# Side-chain replacements in a minibinder for an S1 motif protein

The target is a bacterial S1 motif domain-containing protein.

Target sequence: MKSDELENNDWREEIKSRFPDWQTDVAIERWPAIRKSLSIGQPVSGEVIARAPFGVWVDINVGQPALLIVVNMKDAGMRRIAFDDYPPKGAVVLARINALGEQGEIGLTQLVPAK

Starting binder sequence: MREELREALREAVREGRPWPVVELEEGGKAIYIVIRRMLDGTLKLEVFVYDDPEERYADVEPVDDEVMEELVREIEEVLREEGEDYIIYRYRLR

The two are predicted to dock like this:
Amino acid sequence: MKSDELENNDWREEIKSRFPDWQTDVAIERWPAIRKSLSIGQPVSGEVIARAPFGVWVDINVGQPALLIVVNMKDAGMRRIAFDDYPPKGAVVLARINALGEQGEIGLTQLVPAK
Amino acid sequence: MREELREALREAVREGRPWPVVELEEGGKAIYIVIRRMLDGTLKLEVFVYDDPEERYADVEPVDDEVMEELVREIEEVLREEGEDYIIYRYRLR
Repeated sequence: MKSDELENNDWREEIKSRFPDWQTDVAIERWPAIRKSLSIGQPVSGEVIARAPFGVWVDINVGQPALLIVVNMKDAGMRRIAFDDYPPKGAVVLARINALGEQGEIGLTQLVPAK
Repeated sequence: MREELREALREAVREGRPWPVVELEEGGKAIYIVIRRMLDGTLKLEVFVYDDPEERYADVEPVDDEVMEELVREIEEVLREEGEDYIIYRYRLR
């Protein structure tokens, strides 16, 4: 119980373990070049490096972490997805980029485009 | 609680860092506000409210909670005071 409450802060440290310069000026300065190599809708695969209550953080091998929020996970909206059902740390997930932000933000989705 | 929310939002907006996340608890509910700035400068906020902070599900249900409505009004007030264009998505999870 007590360790589970502390895990809400652990995801930031897990990201920084893989991306030590995450959210620093250095990482932000590198972002424009990385962003140019990415496209909305682009399929990607990556390793889950951290799990948070709102989703999982993924290393898609571009130098910035990406976020797959729980509502964009496969089967979201079709059944309950409990935290224990999120892709575990170390798992490889397949997704598409659905957002590119100004400062290094990469958003992911596993949802199939609606007709 | 509202003043804590407002100050956290101001810090998140003003910091200029990717992926600020504001975390709070209100009325036994866990709240996460995931923030990013889109390329056109608009702030995108995804607001997650978990009815049971120990049982966090992505089981999307209709949003009719006064807590969510009040929360969104507070968020909008701060963002307008900061002069931001914004889009807010609301997710109530069980």

All structures and binding effects described here are computed predictions, not experimental observations.

## 1. Met38→Gly + Glu55→Met

In the starting binder, the first parent sequence, Met38 on strand 2 grazes target Glu102, and loop residue Glu55 has no stable contact. The pair of replacements is predicted to be favorable for binding, and this variant becomes the parent sequence.

Met55 packs against target Pro53, while Gly38 lies lightly against target Leu100, Gly101 and Glu102. Binder Arg36 and Leu39 gain contacts with target Ala99 and Leu100, respectively. Added nonpolar contact and a closer fit around strand 2 may both contribute.

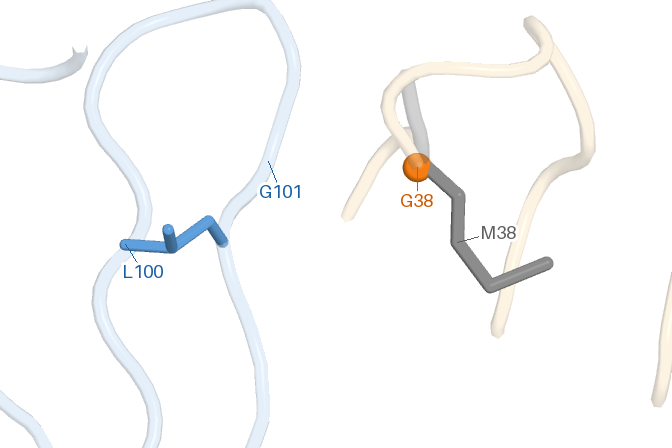
Met38→Gly beside target Leu100 and Gly101, with the old side chain in gray, the new residue in orange and target residues in blue. The close-ups each come from a single predicted structure, whose polar contacts are dashed; only those that persist from model to model count as bonds in the text.

## 2. Trp19→Asn + Glu25→Tyr

Binder Trp19, in a loop, rests against target Trp22, Trp57, Leu67, Glu105 and Ile106; Glu25 on strand 1 has no steady partner. What is modeled here is replacing both, and it appears to impair binding severely.

Asn19 keeps only target Trp57 and Glu105, and Tyr25 finds no partner. A small polar amide probably cannot cover this largely hydrophobic patch as an indole does.

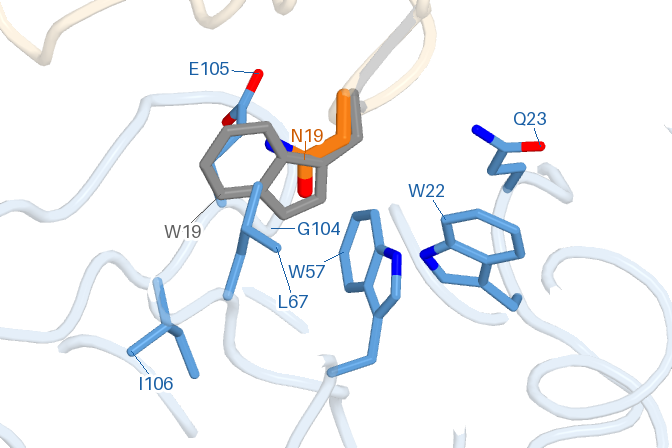
Trp19→Asn with target Trp22, Trp57, Leu67, Glu105 and Ile106.

## 3. Gly41→Gln + Phe48→Lys + Tyr50→Lys

All three sit on binder strand 3. Gly41 brushes target Glu102, Phe48 packs against target Phe54, Ile69 and Val70, and Tyr50 lies on target Pro53 and hydrogen-bonds to its backbone. The takeaway is that predicted binding deteriorates sharply.

No reliable bound arrangement emerges. Placing two positive charges against a nonpolar surface is a plausible cause.

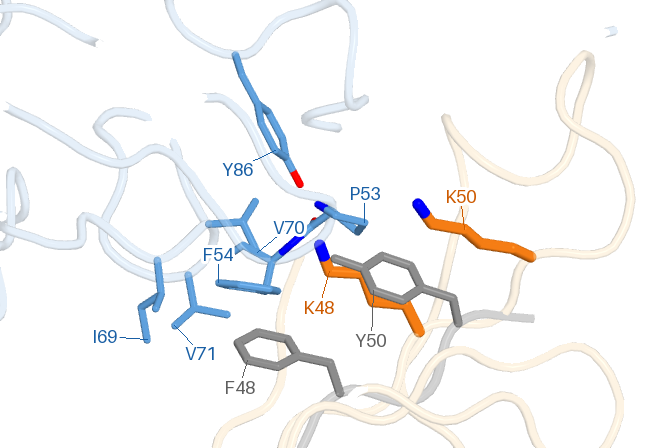
Phe48→Lys + Tyr50→Lys, overlaid on the earlier design's pose, with target Pro53, Phe54, Ile69 and Val70.

## 4. Phe48→Ala + Leu93→Gly

Binder Phe48 covers target Phe54, Ile69 and Val70, and Leu93 on strand 4 just reaches that valine. In the prediction, this variant looks like a much worse binder than the parent sequence.

Neither new residue holds a contact. The binder shifts, bringing its Glu61 and Arg94 against target Arg80, but these contacts seem a poor substitute for the lost hydrophobic packing.

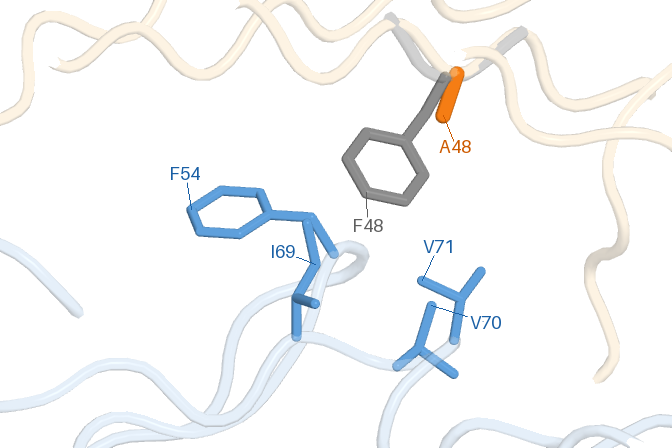
Phe48→Ala with target Phe54, Ile69, Val70 and Val71.

## 5. Trp19→Gly + Tyr57→Glu

Binder Trp19 fills the patch around target Trp22, Trp57 and Leu67, while the binder's loop residue Tyr57 skims target Ile81 and Ala82. These replacements are expected to lower affinity greatly.

Gly19 makes backbone hydrogen bonds to target Gln23 and Glu105, binder Pro18 loses Glu105, and Glu57 only grazes target Phe83. Removal of the indole is the likelier cause.

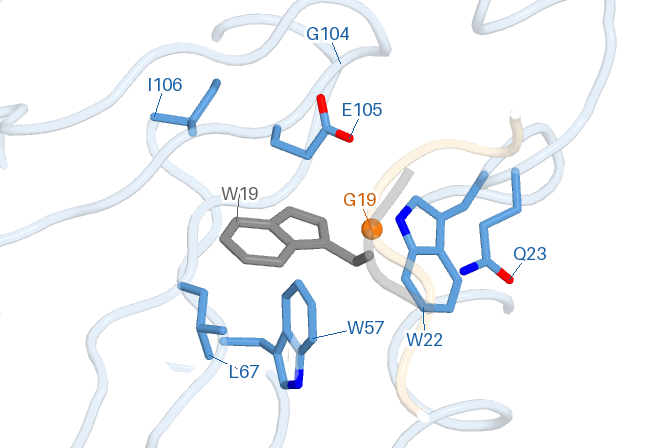
Trp19→Gly with target Trp22, Gln23, Trp57, Leu67 and Glu105.

## 6. Gly16→Ala + Gly41→Ser

The backbone of binder loop residue Gly16 hydrogen-bonds to target Gln103, and Gly41 brushes target Glu102. The pair is predicted to be neutral for binding and is not carried forward.

Ala16 loses the hydrogen bond and lightly touches target Ile28 and Gln103; Ser41 still brushes Glu102. Both positions seem to have room for a small side chain.

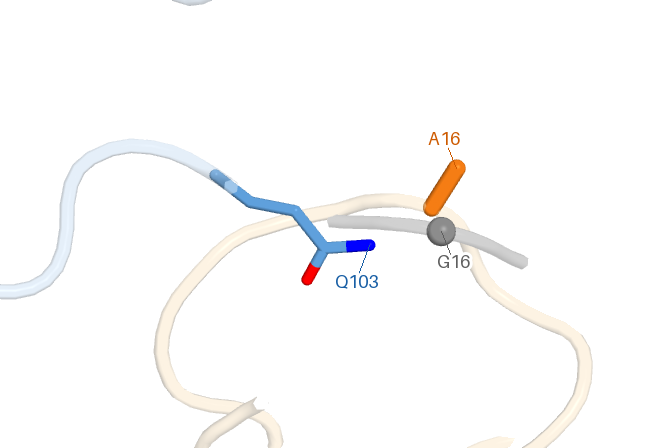
Gly16→Ala with target Gln103.

## 7. Glu25→Asn + Val34→Leu + Leu39→Phe

Binder Glu25 has no stable contact, Val34 on strand 2 packs against target Phe54, and loop residue Leu39 meets target Arg35, Leu100 and Gly101. Modeled together, the replacements appear to impair binding, so the parent sequence stays.

Asn25 remains unengaged, Leu34 adds target Leu67 and Phe39 adds target Glu102, while binder Arg36 loses target Ala99. The contacts do not clearly explain the decline.

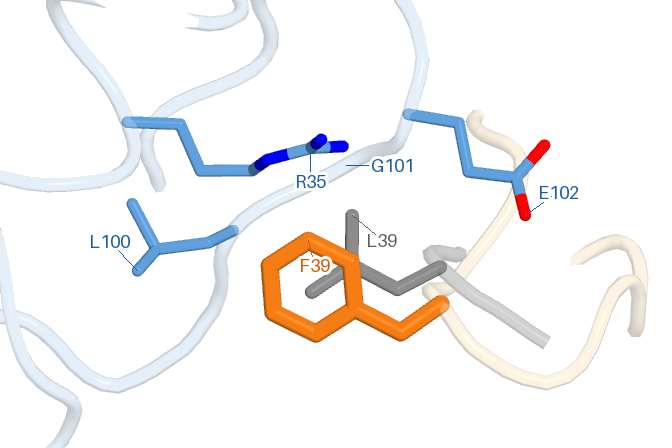
Leu39→Phe with target Arg35, Leu100, Gly101 and Glu102.

## 8. Trp19→His + Tyr32→Trp

Binder Trp19 spans the patch from target Trp22 to Ile106, and Tyr32 on strand 2 lies against target Pro53 and Phe54. The upshot is a steep fall in predicted binding.

Trp32 keeps both partners, but His19 retains only target Trp57 and Glu105, and binder Val21 loses its backbone hydrogen bond to target Arg12. Histidine is aromatic, yet probably too small and polar here.

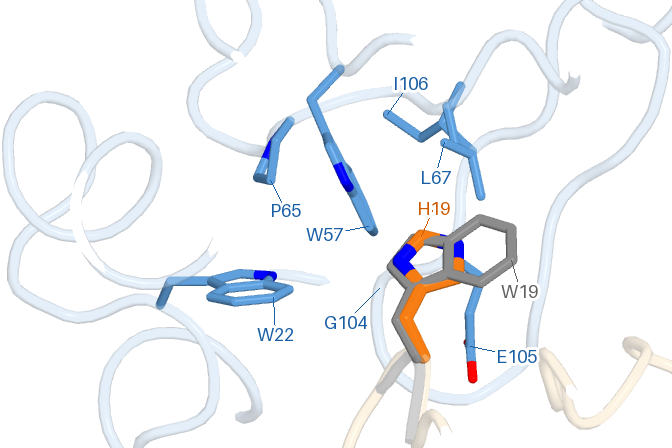
Trp19→His with target Trp22, Trp57, Leu67, Glu105 and Ile106.

## 9. Glu46→Asp + Tyr91→Phe

Binder Glu46 on strand 3 grazes target Ile69, and Tyr91 on strand 4 packs against target Val71. This variant is modeled as neither a better nor a worse binder than the parent sequence, which is retained.

Both contacts persist, although binder Arg36 loses target Ala99. The ring at position 91 seems to work without its hydroxyl.

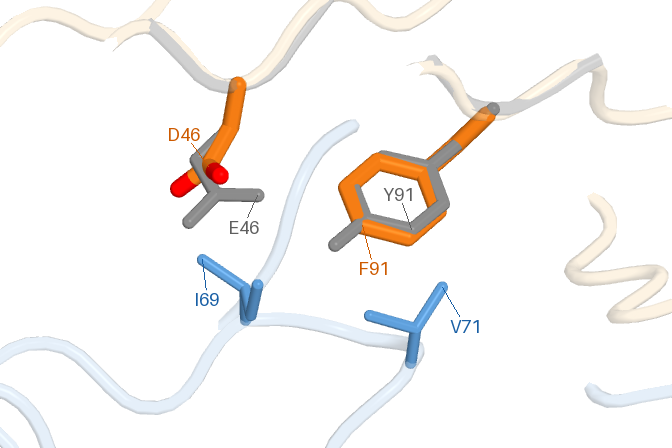
Tyr91→Phe + Glu46→Asp with target Ile69 and Val71.

## 10. Gly38→His + Phe48→Trp + Leu93→Val

Binder Gly38 skims target Leu100 through Glu102, Phe48 sits on target Phe54, Ile69 and Val70, and Leu93 just reaches Val70. The combination is expected to lower affinity.

Trp48 loses Ile69, Val93 loses its contact, and His38 makes only light ones. Binder Met55 gains a backbone hydrogen bond with target Phe83. The larger ring may fit less well than phenylalanine, though the other replacements could share responsibility.

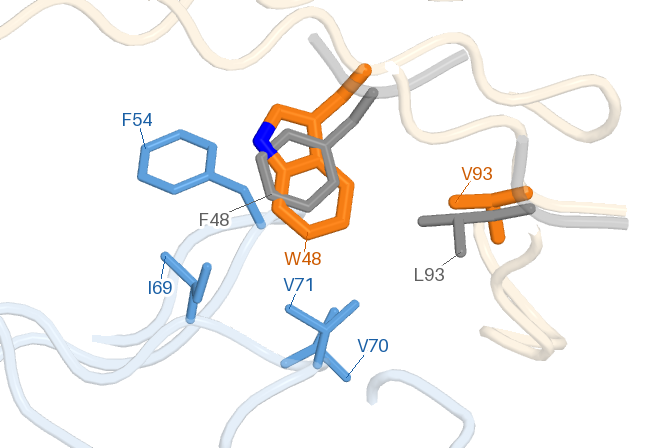
Phe48→Trp + Leu93→Val with target Phe54, Ile69, Val70 and Val71.

## 11. Glu46→Tyr + Tyr50→Ser + Tyr57→Ser

Binder Glu46 grazes target Ile69, Tyr50 packs on and hydrogen-bonds to target Pro53, and Tyr57 skims target Ile81 and Ala82. The set is computed to be neutral for binding and is not adopted.

Ser50 disengages and Ser57 makes only glancing contacts. However, Tyr46 packs against Ile69 and binder Leu93 reaches target Pro53, which may offset the missing ring.

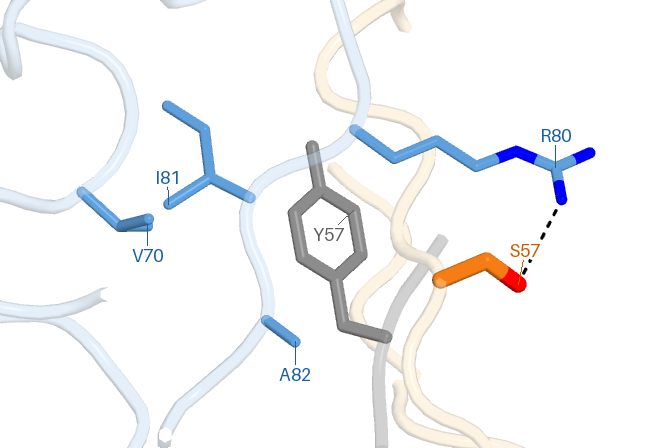
Tyr57→Ser with target Val70, Arg80, Ile81 and Ala82.

## 12. Gly38→Ile + Phe48→Ser + Met55→Phe

Binder Gly38 lies near target Leu100 through Glu102, Phe48 covers target Phe54, Ile69 and Val70, and Met55 rests on target Pro53. In the model, replacing all three appears to impair binding greatly.

Ser48 and Phe55 hold no contacts, and Ile38 only brushes target Gly101 and Glu102. The packing on target Ala99 and Leu100 gained in variant 1 also disappears. Hydrophobic contact lost at several sites probably adds up.

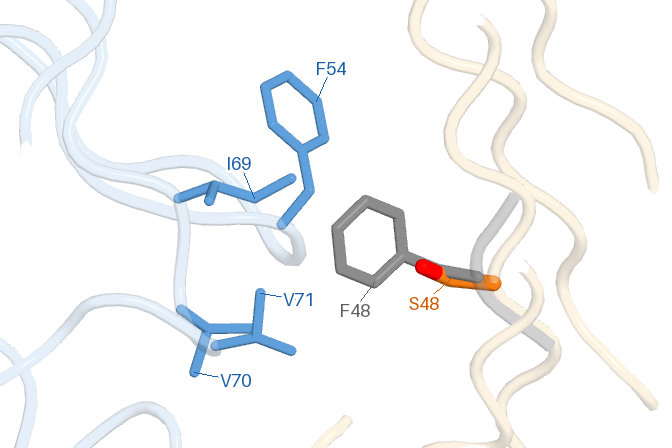
Phe48→Ser with target Phe54, Ile69, Val70 and Val71.

## 13. Val21→Ser + Tyr57→Glu + Ala58→Phe

Binder Val21 on strand 1 packs against target Trp11 and Phe54, and its backbone hydrogen-bonds to target Arg12. Loop residues Tyr57 and Ala58 only skim the target's Arg80 to Ala82 stretch. Here the takeaway is that predicted binding improves, and this variant becomes the parent sequence.

Phe58 packs against target Val70, Ile81, Ala82 and Tyr86, with a backbone hydrogen bond to Ile81. Glu57 forms a salt bridge with target Arg80, and Ser21 hydrogen-bonds to Arg12. Binder Met55 also engages target Phe83, and Tyr50 hydrogen-bonds to Tyr86. The new ring plausibly anchors the loop, since Glu57 made no such salt bridge in variant 5, but no replacement is isolated.

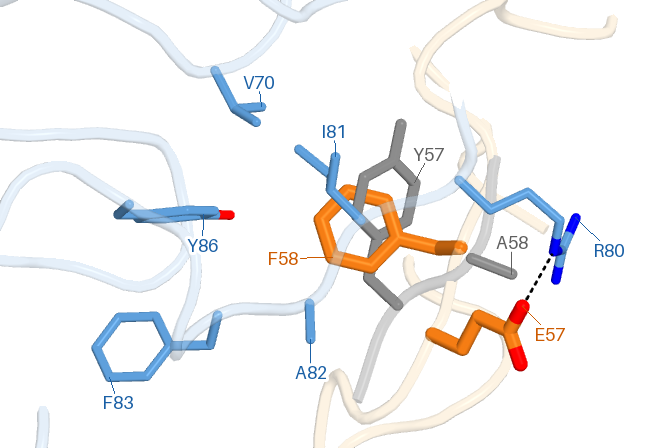
Ala58→Phe + Tyr57→Glu with target Val70, Arg80, Ile81, Ala82 and Tyr86.

## 14. Arg36→His + Pro53→Asn + Met55→Val

Binder Arg36 on strand 2 leans on target Glu105, and the binder's own Pro53, in a loop, has no steady contact. Met55 packs against target Pro53 and Phe83 and shares a backbone hydrogen bond with the latter. This variant is predicted to be a far worse binder than the parent sequence.

His36 keeps Glu105, but Asn53 and Val55 make no stable contact, and binder Phe58 loses target Tyr86. Valine may lack the reach of methionine, and removing the proline may loosen the loop.

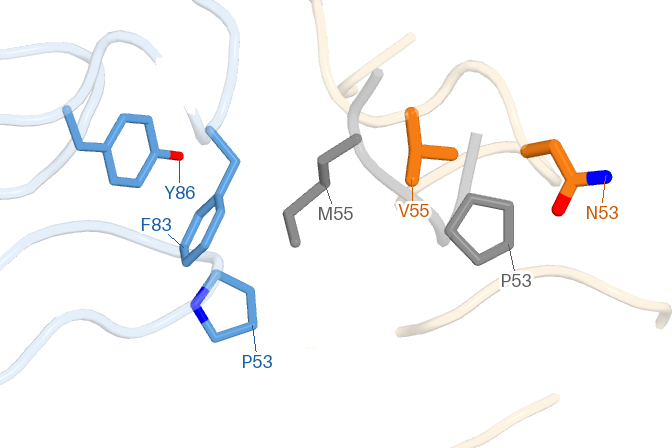
Binder Met55→Val + Pro53→Asn with target Pro53, Phe83 and Tyr86.

## 15. Phe58→Leu + Asp59→Glu

Binder Phe58 nestles among target Val70, Ile81, Ala82 and Tyr86, while its loop neighbor Asp59 grazes target Arg80. The pair is expected to lower affinity.

Leu58 merely brushes Arg80, and Glu59 takes over the salt bridge from binder Glu57. With one salt bridge traded for another, the lost aromatic packing is the likelier cause.

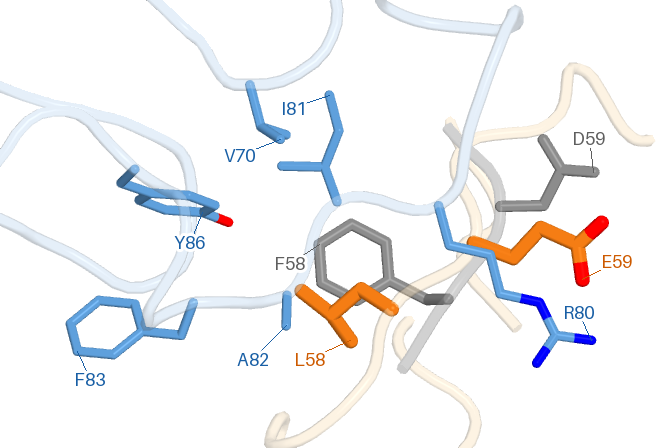
Phe58→Leu + Asp59→Glu with target Val70, Arg80, Ile81, Ala82 and Tyr86.

## 16. Ser21→Asp + Leu39→Glu + Asp59→Thr

Binder Ser21 hydrogen-bonds to target Arg12, Leu39 packs against target Arg35 and Gly101, and Asp59 grazes target Arg80. These replacements are predicted to be neutral for binding, leaving the parent sequence in place.

Asp21 and Glu39 form salt bridges with Arg12 and Arg35, respectively, while Thr59 still grazes Arg80. The new ion pairs may only repay the cost of stripping water from the charges.

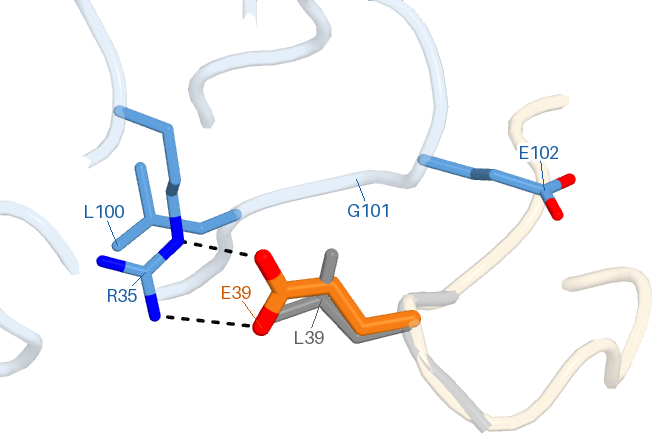
Leu39→Glu with target Arg35, Leu100, Gly101 and Glu102.

## 17. Trp19→Gly + Tyr50→Ala

Binder Trp19 rests on target Trp22, Trp57, Leu67 and Glu105. Tyr50 packs against target Pro53 and hydrogen-bonds to its backbone and to target Tyr86. The modeled removal of both rings appears to impair binding severely.

Gly19 keeps only faint contacts, Ala50 has none, and the binder shifts. Since variant 11 tolerates a small residue at 50, the missing tryptophan is the stronger suspect.

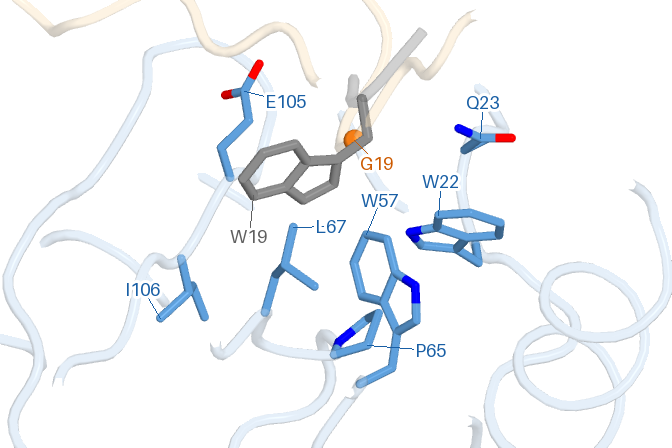
Trp19→Gly with target Trp22, Gln23, Trp57, Leu67 and Glu105.

## 18. Leu24→Met + Val34→Ile + Tyr91→Ser

Binder Leu24 on strand 1 has no stable target contact, Val34 meets target Phe54, and Tyr91 packs against target Ile69 and Val71. The result is a large drop in predicted binding.

Met24 stays unengaged, Ile34 adds Ile69, and Ser91 only grazes Val71. The binder shifts, and its Pro18 loses contacts with target Gln23, Ile28 and Glu105. The missing ring at 91, extra bulk at 34, or both may unseat it.

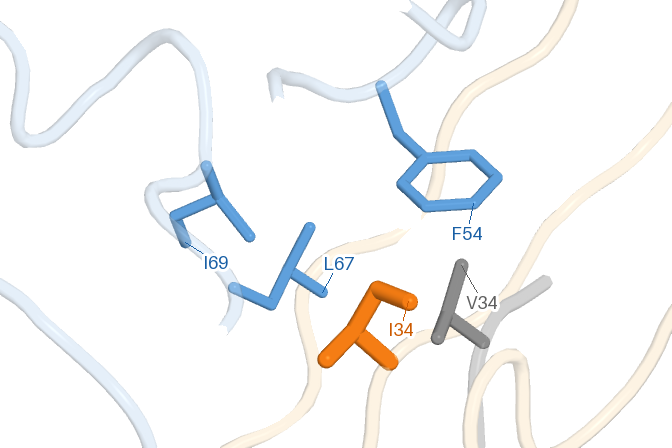
Val34→Ile with target Phe54, Leu67 and Ile69.

## 19. Pro18→Asp + Glu23→Leu + Glu25→Gln

Binder loop residue Pro18 packs against target Gln23, Ile28, Gln103 and Glu105, and its backbone hydrogen-bonds to Gln23. On strand 1, Glu23 forms a salt bridge with target Arg12, and Glu25 brushes target Met1. By prediction, this variant looks like a much worse binder than the parent sequence.

The model finds no dependable placement. Aspartate could relax the loop and repel target Glu105, and leucine cannot pair with Arg12.

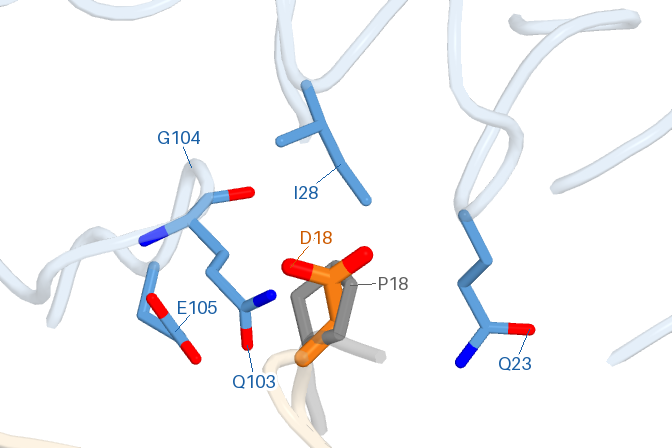
Pro18→Asp, overlaid on the earlier design's pose, with target Gln23, Ile28, Gln103 and Glu105.

## What the target wants from a binder

The best design is variant 13, carrying Val21→Ser + Met38→Gly + Glu55→Met + Tyr57→Glu + Ala58→Phe. It is predicted to bind far better than the starting design, with a confidently modeled interface.

Final binder sequence: MREELREALREAVREGRPWPSVELEEGGKAIYIVIRRGLDGTLKLEVFVYDDPEMREFDVEPVDDEVMEELVREIEEVLREEGEDYIIYRYRLR

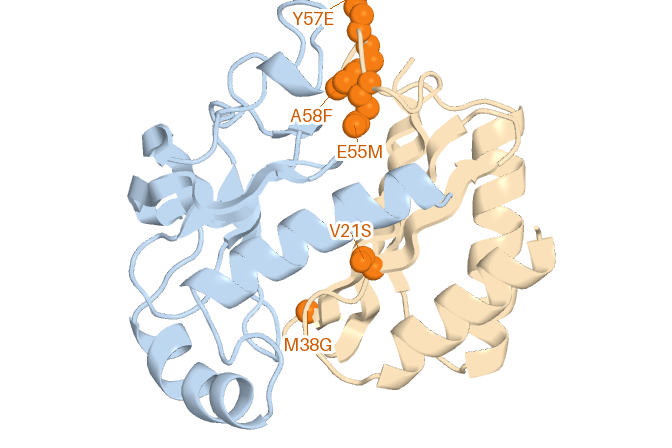
The final complex, with the target in pale blue, the binder in pale orange and side chains that differ from the start as orange spheres.

Although replacements are never tested singly, the predictions consistently favor aromatic anchors in the binder: Trp19 against target Trp22, Trp57 and Leu67, and Phe48 against target Phe54, Ile69 and Val70. They also favor Phe58 beside target Ile81 and Tyr86, flexible Met55 between target Pro53 and Phe83, and tyrosine or phenylalanine at 91 over target Val71.

Around these anchors, the favored binder keeps Pro18, compact Val34 and Gly38, with Ser21 and Glu23 facing target Arg12 and Glu57 facing target Arg80. Binder positions 16, 41 and 46 tolerate some change, and further salt bridges bring no predicted gain. The predictions argue against shrinking the aromatic anchors, placing charges on the hydrophobic patches, or assuming that a larger side chain will fit better.